Reading the interface between a nanobody and a YdeI/OmpD-associated protein

The starting design is a 123-residue nanobody that sits against a largely helical face of a YdeI/OmpD-associated family protein from Flavobacteriaceae. All structures and effects on binding described here are predictions from modelled interfaces, not measurements.

Target sequence, possibly a single domain: MNAIQEAYFERDTDWFDWLVKNHNKEKGVYLIFYKLETNIPTMRWEEAVKVALCFGWIDSKVQSLGDGKRRQYFCQRNPKSSWSAINKK

Starting nanobody: QVQLQESGGGLVQPGGSLRLSCAASGDTSKIQIVGWYRQAPGHQRELVAVKLDPDREYYTESVKGRFTISRDNARKMVYLQMNSLKPEDTAVYYCNALALYLPDDGSSTNAYWGQGTQVTVSS

Structure prediction before any mutation:
């Protein structure tokens, strides 16, 4: 079983830059998020989702890893620009 | 449903400027993300600039400092100011708008695209 890459970003701009380079090359990535009480700087999930959508990527399954840490899978929805039909299905 | 129409493309010399406009019509109430993408012959469409909520803008590295995206919600317009244009900026430029439902079930996003406007930067 092949491990899917994990990545951690303090800021949504770092996530954006990663997607600029990798959105066509990678199938998906687990993003690591830390809860506020950990005091570990982490981009907001809502912003991460919006950034991903600019590249046609979507979020899915969330896994708690304990100690205020979780990972969430982000992946390509469609490698072509065919988003316009999605909402009606 | 949303319709987008771009304008303002044309032929310009290197170092010149152009301002692209994108007029939106229809029900724009759910549009939360707007953007400009471009496609040169033989290349895939690439992100140029996006604007999320009033305070967040992102640019691809090759245009940072030269291009500025802006949005006028009252007029239903999206703009791209392009300064210090280079031959490598030559492409068809497309306006994009994303309608988002809340991610409570995460299932629904509509993407709307204009037909494109040609920008040619040539000496």

Numbering runs sequentially along each chain, without an antibody scheme. The nanobody's CDR2 meets the target around Asp12, Phe16, Glu47, Lys50 and Val51, while CDR1 touches Lys50 and CDR3 reaches Lys50 and Leu53. Its framework rests on the target's Phe16, Phe55 and Trp83 and forms hydrogen bonds with Asn24 and the Cys54 backbone. Each candidate makes one replacement in the template, the best nanobody so far, and is compared with it.

What comes of changing tyrosine 58 to phenylalanine? In CDR2, Tyr58 lies against the target's Asp12, Thr13, Phe16 and Val51 and hydrogen-bonds to Asp12. The candidate ranks better and becomes the template. Phe58 keeps the packing without the hydrogen bond, and the pose shifts, ending a close approach between the binder's Asp53 and the target's Glu47. Easing that repulsion between acids may help.

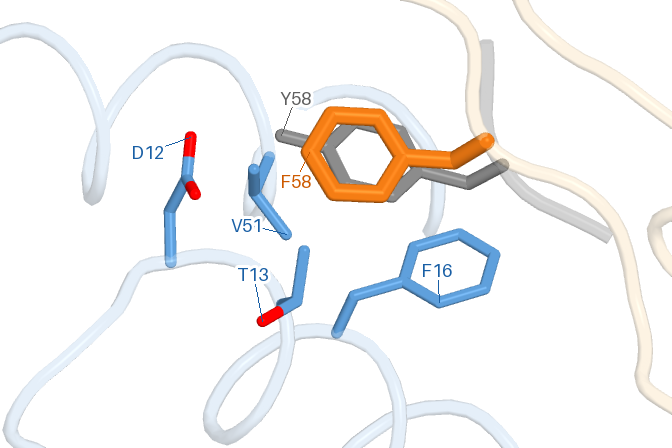
Tyrosine 58 to phenylalanine, with the old side chain gray, the new one orange, and target Asp12, Thr13, Phe16 and Val51 blue. In every panel, a dashed line is a polar contact in that particular model; the discussion ignores those that don't recur across predictions.

Does branching matter in CDR3, where leucine 100 to isoleucine alters a contact with the target's Leu53? The ranking is about the same, so the template stays. Ile100 still meets Leu53 in a shifted pose, suggesting that either hydrophobic shape serves.

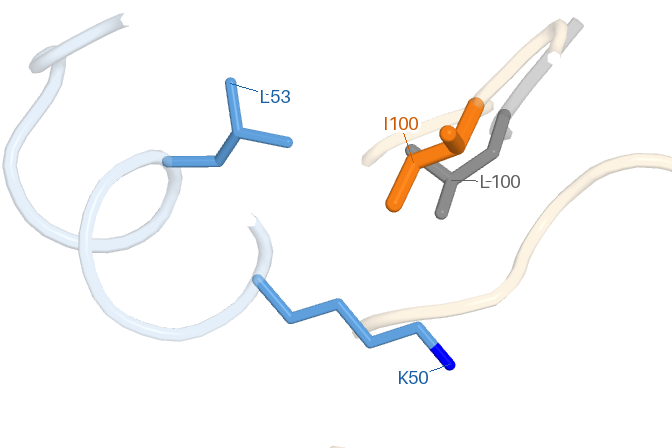
Leucine 100 to isoleucine, near target Lys50 and Leu53.

How does phenylalanine 58 to valine fare, given that the ring covers the target's Asp12, Thr13, Phe16 and Val51? It ranks far worse and is dropped. Val58 reaches only Phe16, the pose moves, and the binder's Leu52 comes off the target's Lys50. A short side chain branched next to the backbone probably fits this patch poorly.

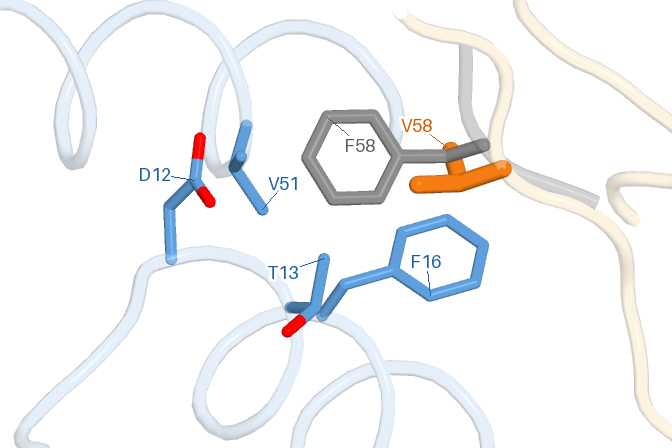
Phenylalanine 58 to valine, beside target Asp12, Thr13, Phe16 and Val51.

Thr109 in CDR3 only grazes the target's Leu53 and Arg77, so what does threonine 109 to asparagine do? The candidate ranks level with the template, which is retained. The pose shifts and Asn109 finds no lasting partner; those light contacts apparently count for little here.

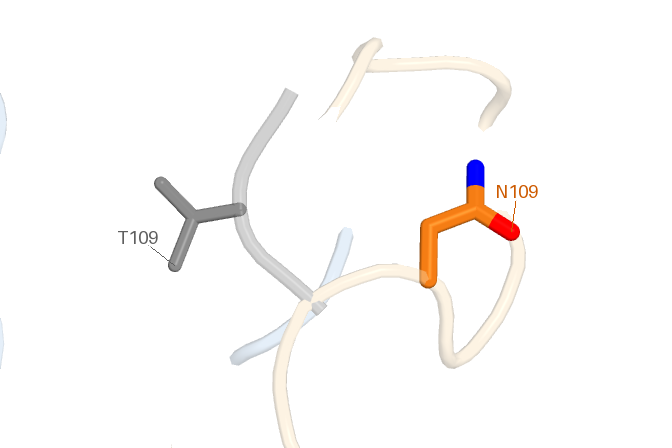
Threonine 109 to asparagine, with the old binder laid onto the new pose and no target residue close enough to draw.

What about asparagine 110 to histidine, at a CDR3 position with no steady hold on the target? Again the ranking hardly moves, and the template stands. His110 is just as unengaged, which likely explains the indifference.

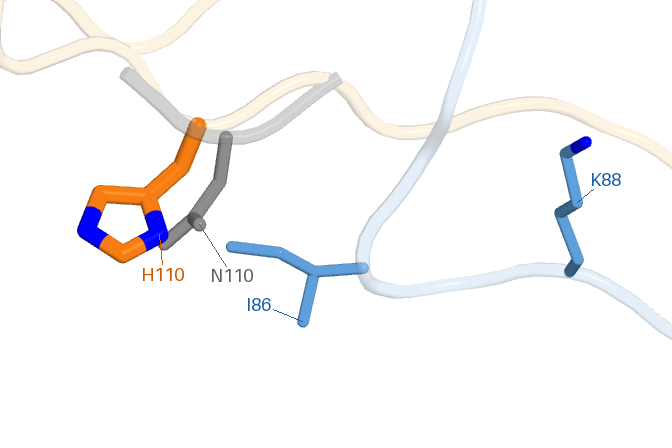
Asparagine 110 to histidine, with target Ile86 and Lys88.

Arg56 in CDR2 forms salt bridges with the target's Asp12 and Glu47. What follows from arginine 56 to tyrosine? This candidate ranks far worse and is discarded. It cannot be placed reliably on the target, so its contacts are unknown. A bulky, mostly nonpolar ring may be a poor match for this acidic site.

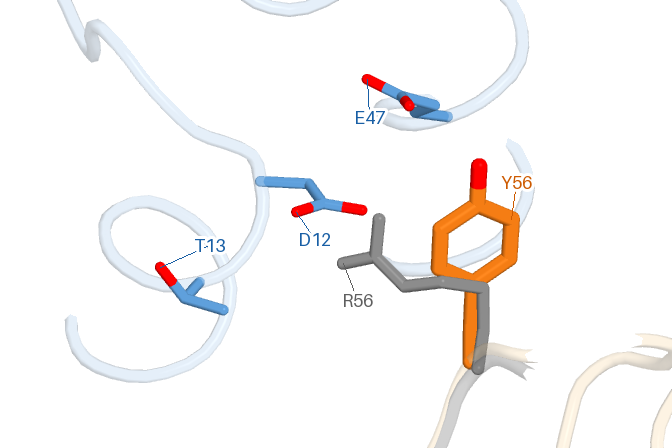
Arginine 56 to tyrosine, laid onto the earlier pose beside target Asp12, Thr13 and Glu47.

How does the interface take valine 50 to methionine, where the CDR2 valine rests on the target's Cys54? The ranking is far worse, and valine stays. Met50 touches the target's Phe16 and Val51 as well as Cys54, so lost contact is no explanation. The longer chain may crowd a snug space.

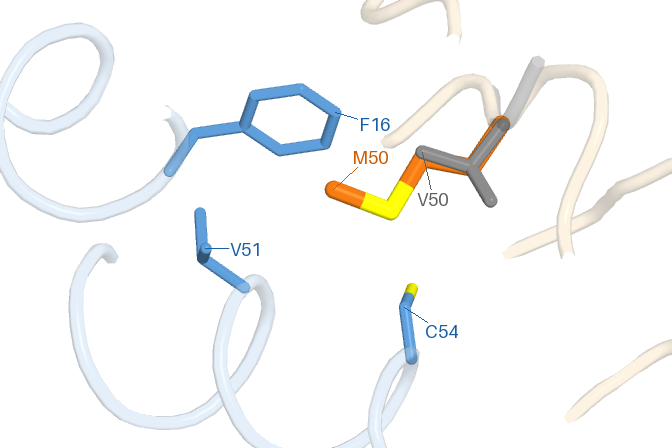
Valine 50 to methionine, among target Phe16, Val51 and Cys54.

And leucine 98 to methionine, in CDR3 against the target's Leu53? It ranks much like the template and is not adopted. Met98 keeps that contact, while a shift in pose brings the binder's Leu47 onto target Cys54 and its Leu102 onto target Glu46. One nonpolar chain seems to stand in for the other, with no net gain from the added contacts.

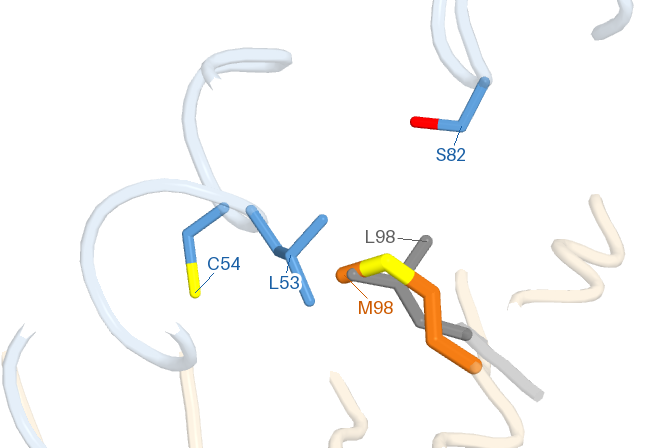
Leucine 98 to methionine, with target Leu53, Cys54 and Ser82.

In CDR1, Ile33 leans on the target's Lys50. What is the effect of isoleucine 33 to tryptophan? The candidate ranks far worse and is set aside. No dependable pose emerges, perhaps because the large indole ring has no room against the target's helix.

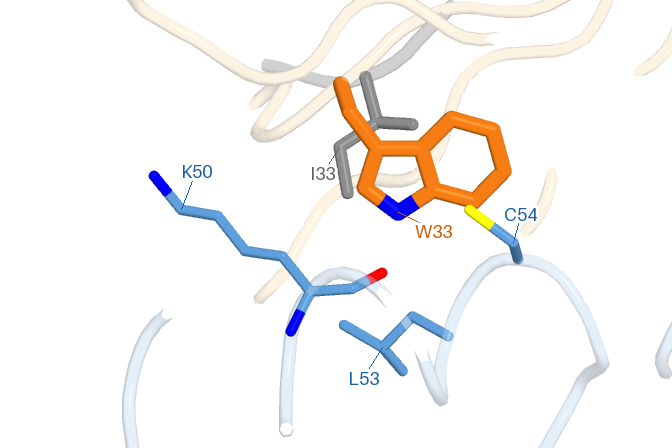
Isoleucine 33 to tryptophan, near target Lys50, Leu53 and Cys54.

Asn96, at the base of CDR3, makes no consistent target contact. How does asparagine 96 to aspartate compare? It ranks far worse, leaving the template in place. Asp96 forms a salt bridge with the target's Arg77, but the nanobody sits in a different pose. The new charge pair presumably fails to make up for the arrangement it displaces.

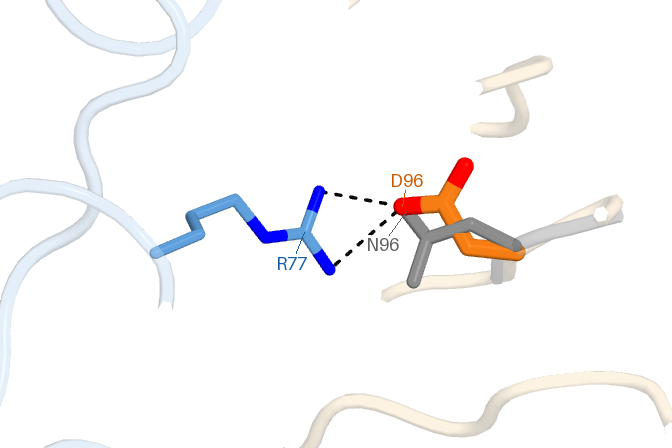
Asparagine 96 to aspartate, with the old binder laid onto the new pose near target Arg77.

Does alanine 111 to serine register, at another CDR3 position without a regular partner? The two rank about equally, and alanine remains. Ser111 merely brushes the target's Ile86, probably too lightly to matter.

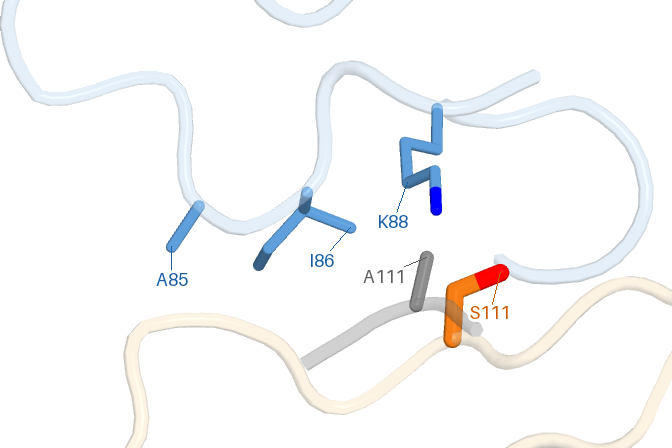
Alanine 111 to serine, with target Ala85, Ile86 and Lys88.

What happens with aspartate 105 to glycine, a CDR3 side chain that also has no stable target contact? The candidate ranks better and takes over as the template. Gly105 lightly touches the target's Trp45, Val49 and Asp59. The binder's Leu102 gains packing on target Glu46 and Val49, and its Arg45 on target Trp83, although its Leu100 leaves Leu53. Removing a negative charge near Asp59, or giving the loop more freedom to bend, may let CDR3 settle closer.

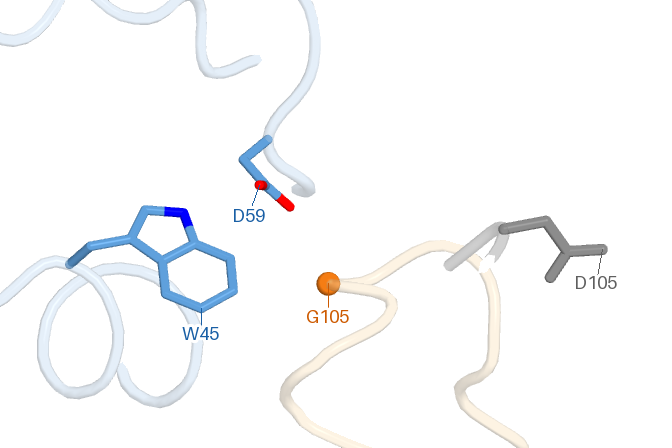
Aspartate 105 to glycine, with the old binder laid onto the new pose near target Trp45 and Asp59.

With Gly105 in place, what does phenylalanine 58 to tyrosine do to the ring lying on the target's Asp12, Thr13, Phe16 and Val51? The reversal ranks far worse and is not kept. Tyr58 regains its hydrogen bond to Asp12, and the binder's Leu100 packs on target Lys50 and Leu53, but the backbone of binder Gly106 loses a hydrogen bond to target Asp59. Phenylalanine has now outranked tyrosine in both settings, so the hydroxyl may be awkward to accommodate despite its bond.

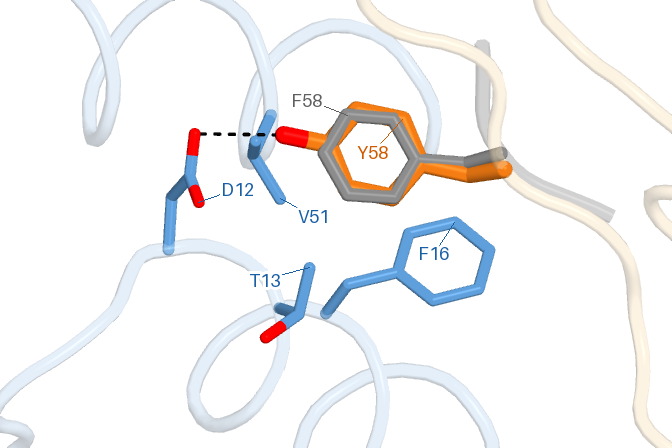
Phenylalanine 58 to tyrosine, against target Asp12, Thr13, Phe16 and Val51.

Gln32 in CDR1 just skims the target's Lys50. Where does glutamine 32 to tyrosine land? It ranks worse, and the template holds. Tyr32 makes no steady contact, while the binder's Arg45 leaves target Trp83 and its Leu102 leaves target Glu46 and Val49. The cost looks indirect, through packing lost elsewhere.

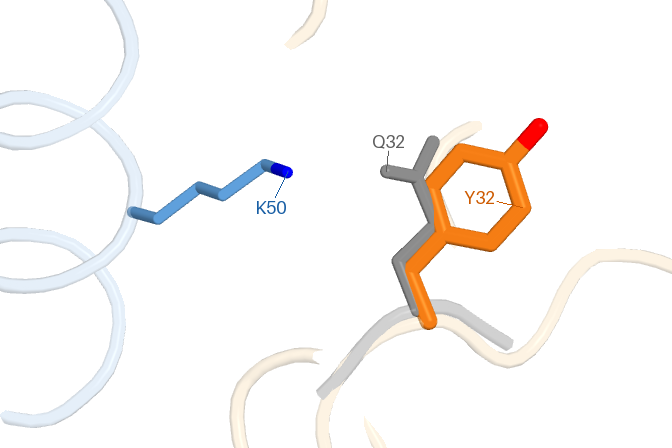
Glutamine 32 to tyrosine, near target Lys50.

How does a charge behave on the target's Asp12, Thr13, Phe16 and Val51 patch, with phenylalanine 58 to lysine? The ranking is essentially unchanged, and phenylalanine stays. Lys58 packs on Asp12 and Phe16, forms a salt bridge with Asp12 and hydrogen-bonds to Thr13, though the binder's Gly106 loses its bond to target Asp59. The long chain and charged tip plausibly compensate for the missing ring.

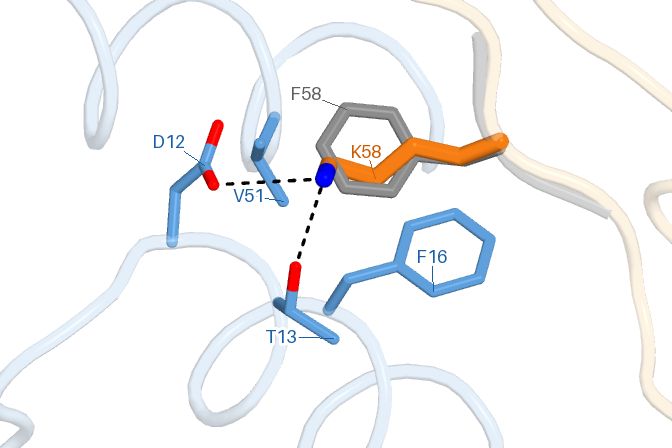
Phenylalanine 58 to lysine, with target Asp12, Thr13, Phe16 and Val51.

What of phenylalanine 58 to leucine, on that same patch? This one also ranks alongside the template without replacing it. Leu58 touches only the target's Phe16. The binder's Thr60 gains contact with target Val20, while its Arg45 and Gly106 lose Trp83 and Asp59. Valine also touched only Phe16, so those contacts do not explain the difference between them; leucine's longer reach might, although the templates differ too.

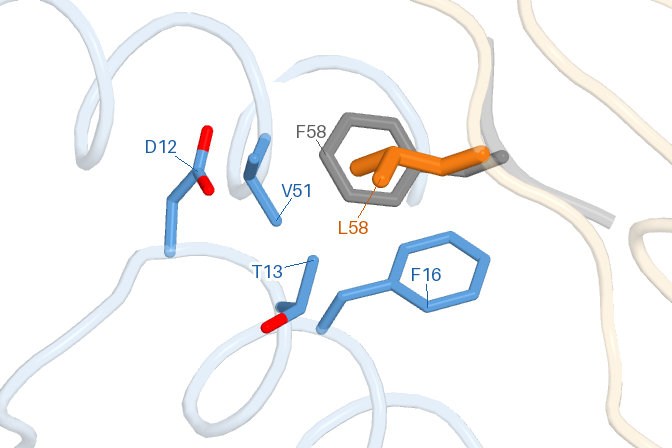
Phenylalanine 58 to leucine, with target Asp12, Thr13, Phe16 and Val51.

Leu52 in CDR2 sits on the target's Lys50 and Val51. What results from leucine 52 to glutamate? The candidate ranks far worse and is rejected, with no trustworthy pose to inspect. Although glutamate could in principle pair with lysine, this spot probably needs a nonpolar partner for Val51 and the hydrocarbon stem of Lys50.

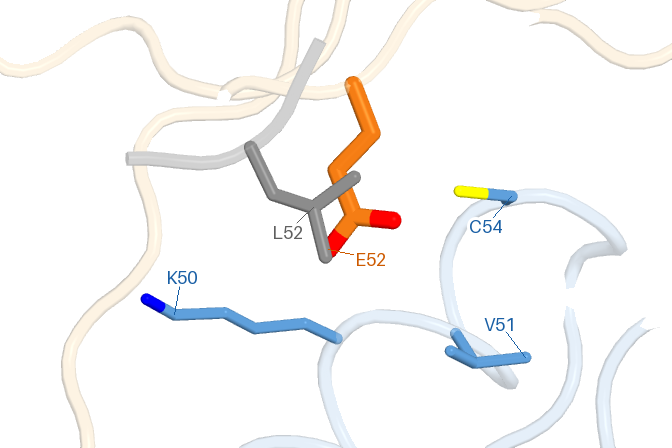
Leucine 52 to glutamate, beside target Lys50, Val51 and Cys54.

In the current template, Arg56 forms a salt bridge with the target's Asp12. How does arginine 56 to histidine rank? It comes out about even, and arginine is retained. His56 hydrogen-bonds to Asp12 and packs on Glu47, and the binder's Trp113 gains a hydrogen bond to target Asn87. A compact polar ring seems able to replace the salt bridge where the larger tyrosine could not.

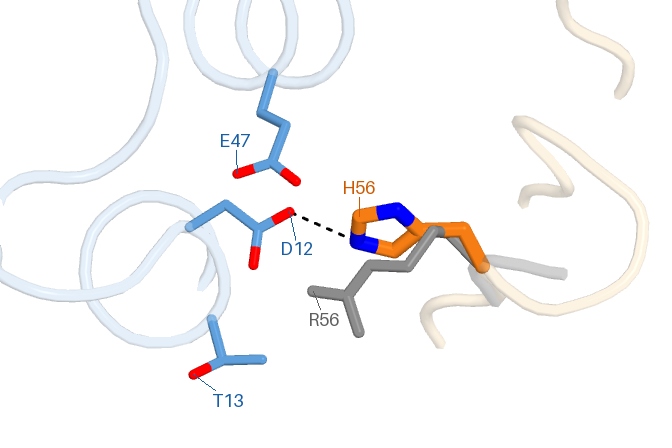
Arginine 56 to histidine, near target Asp12, Thr13 and Glu47.

The best design overall carries tyrosine 58 to phenylalanine and aspartate 105 to glycine. It ranks far better than the start, and its interface is predicted with confidence.

Final nanobody: QVQLQESGGGLVQPGGSLRLSCAASGDTSKIQIVGWYRQAPGHQRELVAVKLDPDREFYTESVKGRFTISRDNARKMVYLQMNSLKPEDTAVYYCNALALYLPDGGSSTNAYWGQGTQVTVSS

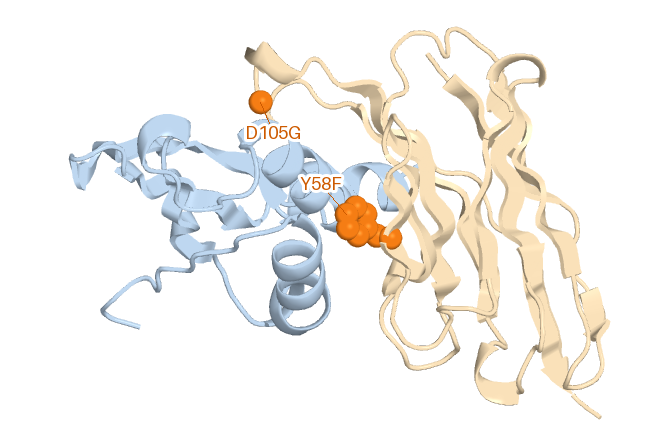
The final complex, with the target pale blue, the binder pale orange and the side chains that differ from the start as orange spheres.

For this target, the predictions favor closely fitted nonpolar side chains over its helices: binder Ile33 on Lys50, Val50 on Cys54, and Leu52 on Lys50 and Val51. Binder position 58 favors phenylalanine over the target's Phe16 patch, with leucine or lysine ranking similarly. Position 56 suits arginine or histidine facing the target's Asp12, and position 98 accepts leucine or methionine on its Leu53.

In CDR3, the predictions favor glycine over aspartate at 105. Binder Leu102 then lies on the target's Glu46, Val49 and Lys50, with backbone hydrogen bonds from binder Gly106 to target Asp59 and from binder Ser107 and Thr109 to target Arg77. The framework, never varied here, adds Leu47 on the target's Phe16 and Phe55, and Tyr37, Arg45 and Trp113 on its Trp83.

The predictions disfavor the bulkier residues tried at binder positions 32, 33 and 50, acids at 52 and 96, tyrosine at 56 or 58, and valine at 58. An added hydrogen bond or salt bridge does not by itself earn a better ranking; the fit of the whole interface appears to matter more.